The binder covered a mostly helical surface of its target, a DUF4363 family protein, where isoleucine, valine and tyrosine side chains lay among polar and charged ones, many of them acidic. It was a 74-residue minibinder that met this surface with its first and third helices. All structures and binding outcomes described here came from a prediction model, not from measurement.

Target sequence: MLLVSCVNPFKVPMTEQQDIKSWILKAEKEISKDNWREAQKIGNELSDGWGSIRKRISLNASSDEMTQMDIAIEQFKVYVKEEDKTVALAEVERLKQLWQTLASL

Starting binder: ESPAERHRRLAAAIVRRVADAQGYDADFMVRDFERSLPELFEEDPDPTLSELTLAGFRRQFREGRLVRREAAAA

Predicted starting complex, target first:
């Protein structure tokens, strides 16, 4: 197992990674259009998708990195519920950065 | 409600949501967060929501006191 590479052999499949990335990108589009109901649905999809892969990602990530993503998703959902576009879009940018880091591990 | 009060309310809600999702004791984590607020604001009087929310989890990780909500009924 560990002899395969320095990369964790339990790395999340590419299709699940593309789902997370595509949801973040779609959230940006929907928020920009003031489609708050769709943005809320995406927030739930992000929570579910992250929950399904979280343990596998955690094999190569610190507790701090995992918690930052946990918080970013819940903070995103709160800002979407508040319909606060400026901070919701800022949180989308944070989600992009956190996911880029976590997906590369 | 002042901006600082809004941040404190939102941070507490997010702490609860994260704790619930990860199986930690949410009531404990929220109370611990609220107890820590004076110290957090002395260190940084204008923290971002993310900084407020993460601080409680970081402190608990550092102190080794992160309490999971065991399935007490199980």
């Amino acid at each position: 197992m560990l002899l395969v590479s320095c990369v964790n052999p339990f790395k999340v499949p590419m299709t699940e990674q593309q789902d997370i990335k595509s949801w973040i990108l779609k959230a940006e589009k929907e928020i920009s259009k003031d489609n708050w109901r769709e943005a809320q649905k995406i927030g739930n999809e992000l929570s579910d998708g992250w929950g399904s892969i979280r343990k596998r990602i955690s094999l190569n990530a610190s507790s701090d990195e995992m918690t930052q993503m946990d918080i970013a998703i819940e903070q995103f959902k709160v800002y979407v519920k508040e319909e606060d576009k400026t901070v919701a879009l800022a949180e989308v940018e944070r989600l992009k950065q956190l996911w880029q880091t976590l997906a590369s591990l | 409600e002042s901006p600082a009060e809004r941040h404190r309310r939102l941070a507490a809600a997010i702490v609860r949501r994260v704790a619930d999702a990860q199986g930690y004791d949410a009531d404990f984590m929220v109370r611990d967060f609220e107890r820590s607020l004076p110290e957090l604001f002395e260190e940084d009087p204008d923290p971002t929501l993310s900084e407020l929310t993460l601080a409680g989890f970081r402190r608990q990780f550092r102190e080794g006191r992160l309490v999971r909500r065991e399935a007490a009924a199980a």

On binder helix 1, R6 and R17 formed salt bridges with target E82 and E74, respectively. L10, I14 and V18 lay along the target between D70 and V78, and Q22 hydrogen-bonded to target R54. Helix 3 ran from L49, beside target Y79, to F61, beside target S63. Each candidate was made from the best design so far, called the reference, and compared with it.

## Candidate 1: H7Q

H7Q came out far ahead of the starting design in the prediction and became the reference. Neither histidine nor glutamine at this helix 1 position kept a consistent contact with the target. Elsewhere, binder S50 lost its hydrogen bond to target Q75, and F61 eased away from target S63. The contacts did not explain the gain.

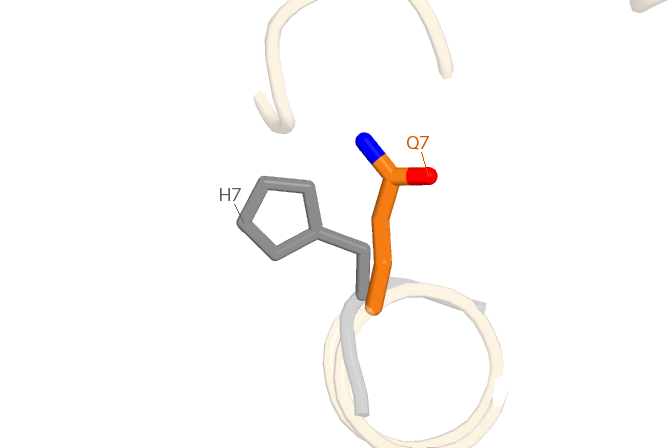
H7Q, with the old side chain gray and the new one orange; target residues are blue in close-ups, but none is near enough to appear here. Only one of the repeated predictions is pictured each time, with dashes for its possible hydrogen bonds; the text follows the consensus of the predictions, so the two can differ.

## Candidate 2: L54R

The predicted effect of L54R was strongly negative. The helix 3 leucine had nestled against target T67, Q68 and I71, and with arginine there the binder could not be placed reliably. A long, charged side chain probably fitted poorly where leucine had covered nonpolar surface.

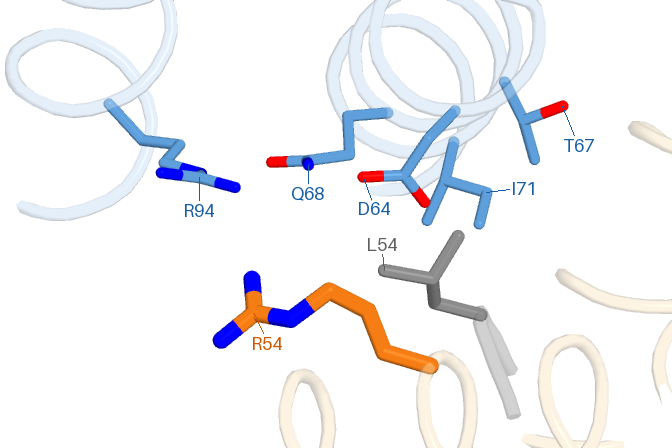
L54R with target D64, T67, Q68, I71 and R94.

## Candidate 3: R9Q/R58K

R9Q/R58K fell far behind in the prediction. In the reference, R9 on helix 1 formed a salt bridge with target E82, whereas glutamine made no lasting contact. On helix 3, lysine preserved the bridge from position 58 to target D64. The lost charge at position 9 was thus the likelier cause, though neither change was tested alone.

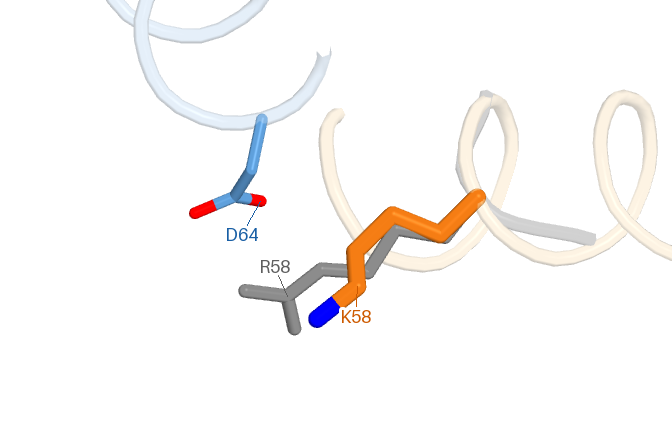
R58K beside target D64.

## Candidate 4: R6A

R6A had a negative predicted effect. Cutting this helix 1 arginine back to alanine removed its salt bridge with target E82 and put nothing in its place. Like the previous candidate, this suggested that positive charge near that glutamate was useful.

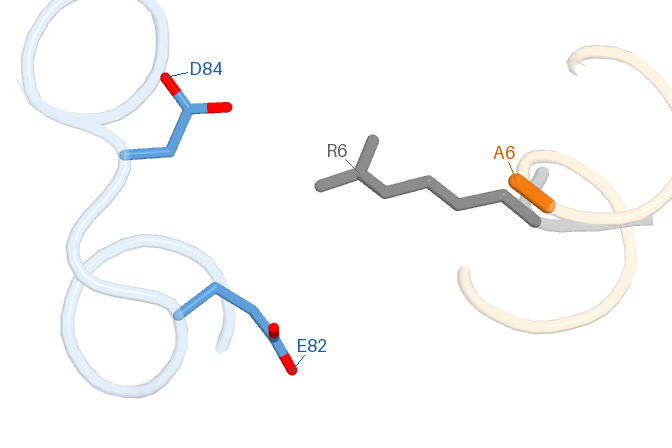
R6A with target E82 and D84.

## Candidate 5: R17S

With R17S, the design came out far behind in the prediction. The helix 1 arginine had stretched across target E74 and V78 and paired with the charge of E74, despite the nearby positive charges of target K77 and K81. Serine still touched E74 and hydrogen-bonded to it, while binder L10 picked up contact with V78. These apparently could not replace arginine's charge and reach.

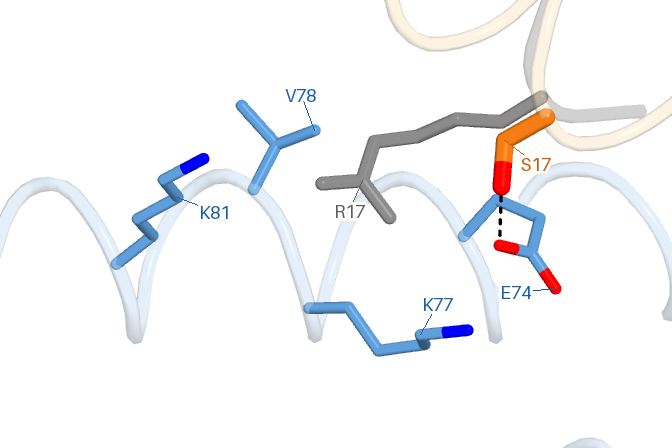
R17S with target E74, K77, V78 and K81.

## Candidate 6: R17Y/L54W

For R17Y/L54W, the predicted effect was strongly negative, and no dependable binding arrangement emerged. Tyrosine could not supply the salt bridge from helix 1 to target E74, and tryptophan may have been too bulky for leucine's place against target T67, Q68 and I71. Either change could have been responsible.

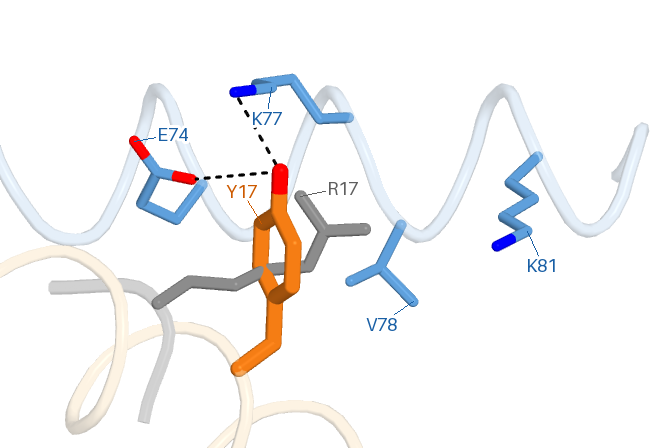
R17Y with target E74, K77, V78 and K81.

## Candidate 7: I14N

I14N put the design far behind in the prediction. Isoleucine on helix 1 had rested against target I71 and Q75, and with asparagine the binder's placement became uncertain. A polar amide is costly to bury without hydrogen-bond partners, and asparagine is also a poor helix former, so both effects may have contributed.

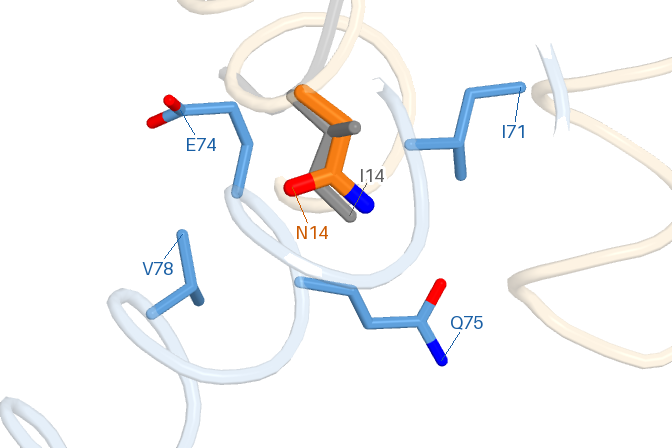
I14N laid onto the earlier design's pose, with target I71, E74, Q75 and V78.

## Candidate 8: Q22M

Q22M had a large negative effect in the prediction. Glutamine on helix 1 had leaned against target R54 and hydrogen-bonded to it, while the methionine variant gave no trustworthy complex. Methionine is similar in size but lacks the amide, which suggested that polarity mattered here.

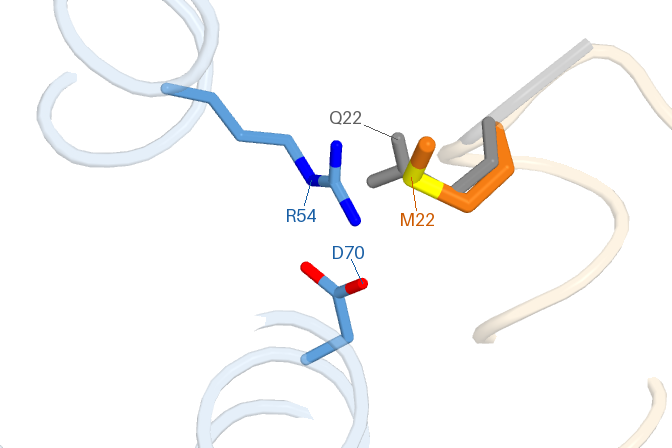
Q22M with target R54 and D70.

## Candidate 9: R6Q/Q22F

The prediction placed R6Q/Q22F far behind the reference. These helix 1 changes removed the charge that had paired with target E82 and the amide that had bonded to target R54. The resulting complex was too uncertain to read new contacts from. Both positions had already proved sensitive, so both losses may have counted.

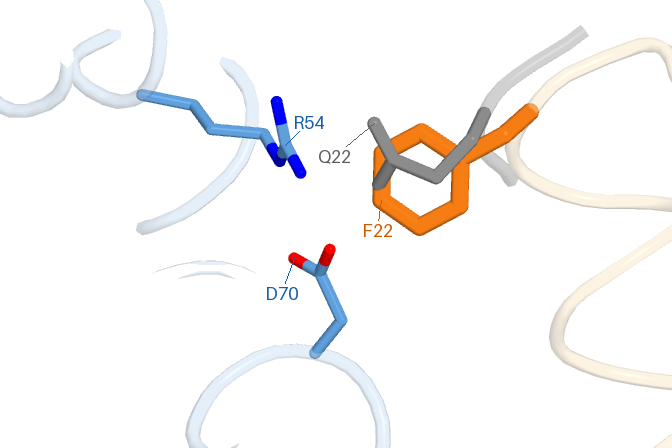
Q22F with target R54 and D70.

## Candidate 10: F61R

F61R came out ahead in the prediction and joined H7Q in the reference. Phenylalanine on helix 3 had only grazed target S63. Arginine settled against that serine and added a hydrogen bond to target T67. A flexible hydrogen-bond donor plausibly suited this hydroxyl-bearing patch better than an aromatic ring did.

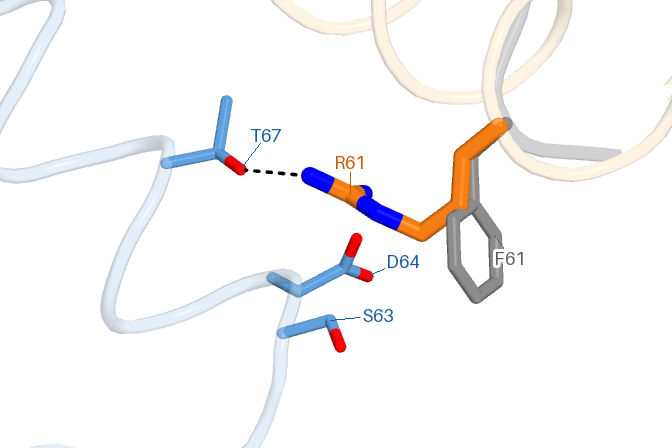
F61R with target S63, D64 and T67.

## Candidate 11: L49N/R58F

The predicted effect of L49N/R58F was strongly negative. On helix 3, asparagine gave up leucine's contacts with target Q75 and Y79, while phenylalanine traded the salt bridge with target D64 for contact with T67 and I71. The binder shifted: its L10 gained contact with target V78 and E82, and its I14 with V78, but its T53 left target I71 and its L54 left T67 and Q68. Helix 3 seemed to have been unseated, though neither change could be singled out.

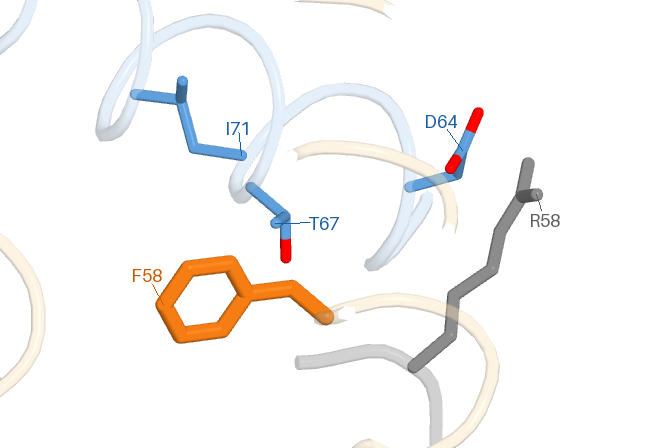
R58F with target D64, T67 and I71.

## Candidate 12: L49R

L49R came out behind in the prediction. Arginine stayed against target Y79 but exchanged leucine's contact with Q75 for one with V87. Binder L54 lost touch with target T67, while L10 and I14 gained contacts with target E82 and V78, respectively. The more compact leucine may have seated helix 3 better.

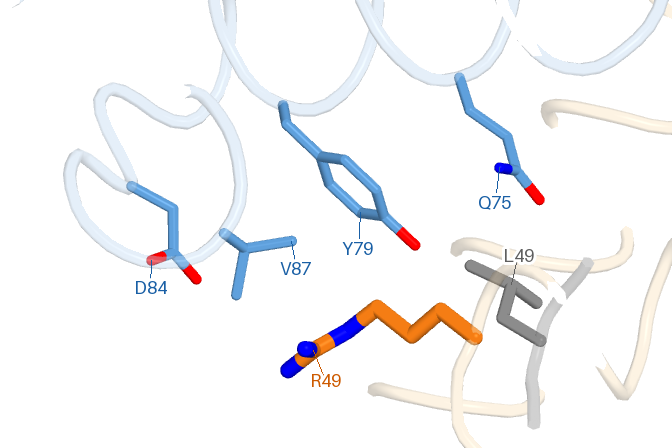
L49R with target Q75, Y79, D84 and V87.

## Candidate 13: L10F

For L10F, the predicted effect was negative. In the reference, this helix 1 leucine only brushed target V78 and E82. Phenylalanine made fuller contact, with Y79 and E82, but binder R6 lost its salt bridge to E82. Covering an acidic side chain with a nonpolar ring while taking away a charged partner was probably a poor trade.

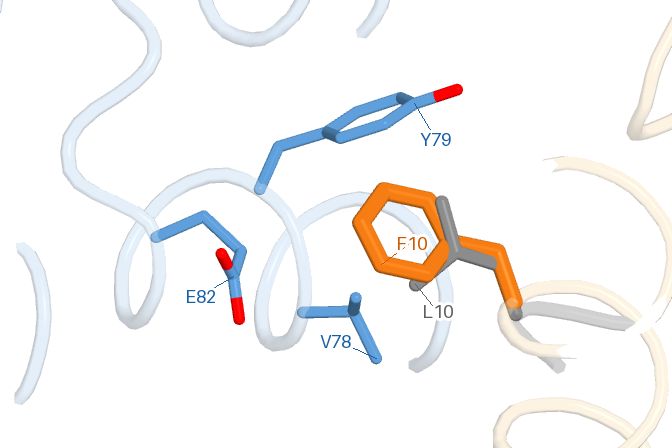
L10F with target V78, Y79 and E82.

## Candidate 14: I14Q

I14Q landed far behind in the prediction. Isoleucine had been lying against target Q75, and with glutamine the binder found no convincing position. Glutamine suits helices better than asparagine does, so the loss of nonpolar surface became the simpler explanation for both results at position 14.

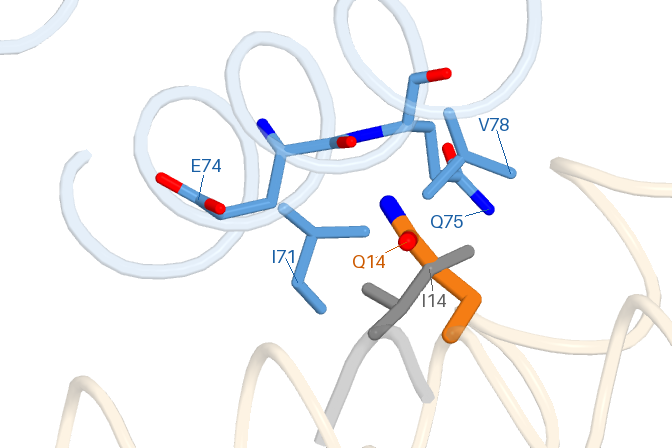
I14Q with target I71, E74, Q75 and V78.

## Candidate 15: L10R/T53I

L10R/T53I had a positive predicted effect, and both changes were carried into the reference. Where leucine had made only glancing contact, R10 lay against target Y79 and formed salt bridges with E82 and the loop residue D84. Binder R6 again lost its bridge to E82, but unlike phenylalanine, the new arginine supplied a replacement charge.

On helix 3, I53 kept threonine's contact with target I71 and offered it a fully nonpolar partner. Binder I14 also gained contacts with target E74 and V78. Both changes made chemical sense, and their contributions could not be separated.

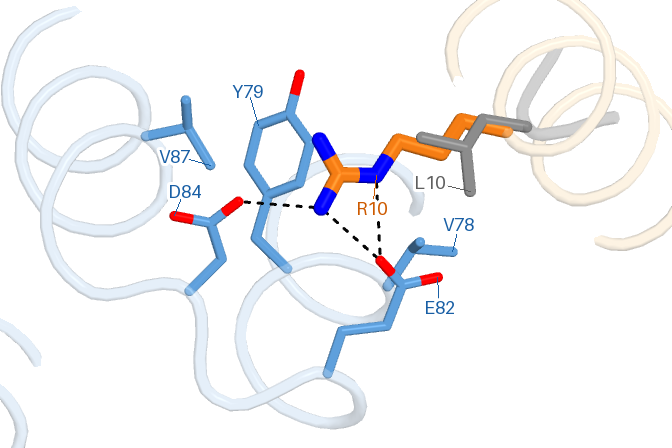
L10R with target V78, Y79, E82, D84 and V87.

## Candidate 16: F57I

F57I came out about level in the prediction and was not kept. Isoleucine touched target T67 and I71, as phenylalanine had. This helix 3 position apparently did not need an aromatic ring to cover that patch.

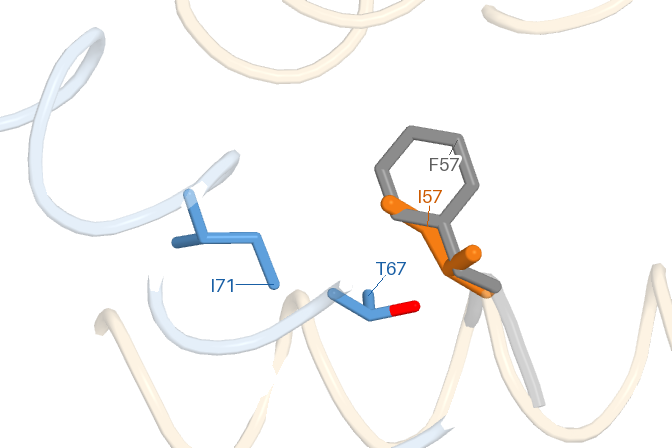
F57I with target T67 and I71.

## Candidate 17: L49Q/R61V

L49Q/R61V dropped far behind in the prediction. On helix 3, glutamine replaced leucine's nonpolar contacts with hydrogen bonds to target Q75 and Y79, while valine lost arginine's hold on target S63 and T67. Helix 1 was affected too: Q22 switched its hydrogen bonding from target R54 to T67 and D70, I14 lost contact with target E74, and R17 with target V78. The earlier gain from F61R made the loss of arginine a reasonable suspect, without proving it.

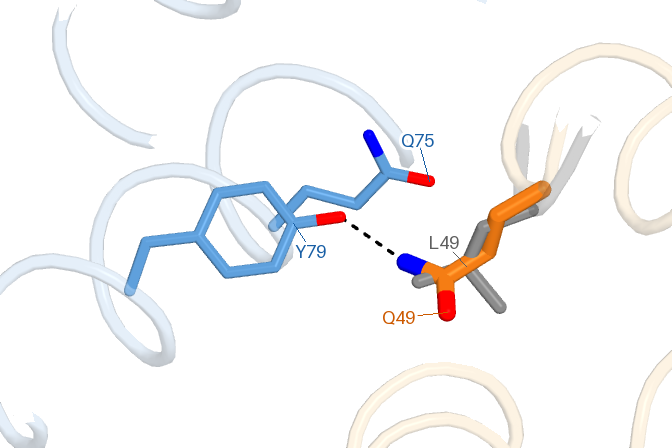
L49Q with target Q75 and Y79.

## Candidate 18: Q22H/L49Q

The predicted effect of Q22H/L49Q was roughly neutral, so the reference stayed as it was. Histidine remained against target R54, but hydrogen-bonded to D70 instead and lay against it too. Binder Q49 kept contact with target Q75 and lost Y79. Unless the changes offset each other, both were tolerated, which pointed further toward R61V as the trouble in the previous candidate.

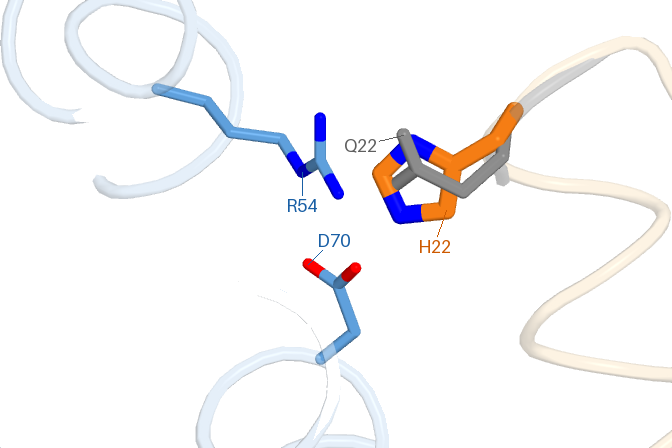
Q22H with target R54 and D70.

## The final design and what the target favored

The best design was candidate 15, carrying H7Q/L10R/T53I/F61R. It came out far ahead of the start in the prediction, with a confidently modelled interface.

Final binder: ESPAERQRRRAAAIVRRVADAQGYDADFMVRDFERSLPELFEEDPDPTLSELILAGFRRQRREGRLVRREAAAA

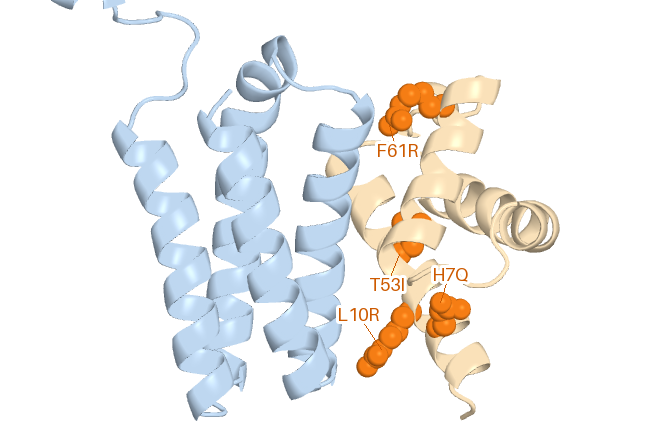
The whole final complex, with the target pale blue, the binder pale orange and the side chains that differ from the start as orange spheres.

The predictions favored a nonpolar center over the target surface from T67 to Y79. Binder I14 and L54 had the clearest support, since every replacement tried was far worse. V18, I53 and F57 also lay against target I71, with isoleucine serving about equally well at 57. Near target Y79, leucine at binder position 49 did better than arginine, while glutamine was tolerated in one pairing.

Around that center, the predictions favored long, positive side chains facing the target's acids: binder R9 and R10 toward E82, R10 also toward D84, and R17 toward E74. Binder R58 paired with target D64, though it was never changed alone. Hydrogen-bonding groups suited the polar end of the site, with arginine at 61 by target S63 and T67, and glutamine, or possibly histidine, at 22 by target R54 and D70. Glutamine at binder position 7 was strongly preferred to histidine, for no reason visible in the contacts.

The changes to avoid, on these predictions, were polar or charged residues at binder positions 14 and 54, nonpolar ones at 22, an aromatic ring at 10, and giving up a salt bridge to target E74 or E82 without replacing it.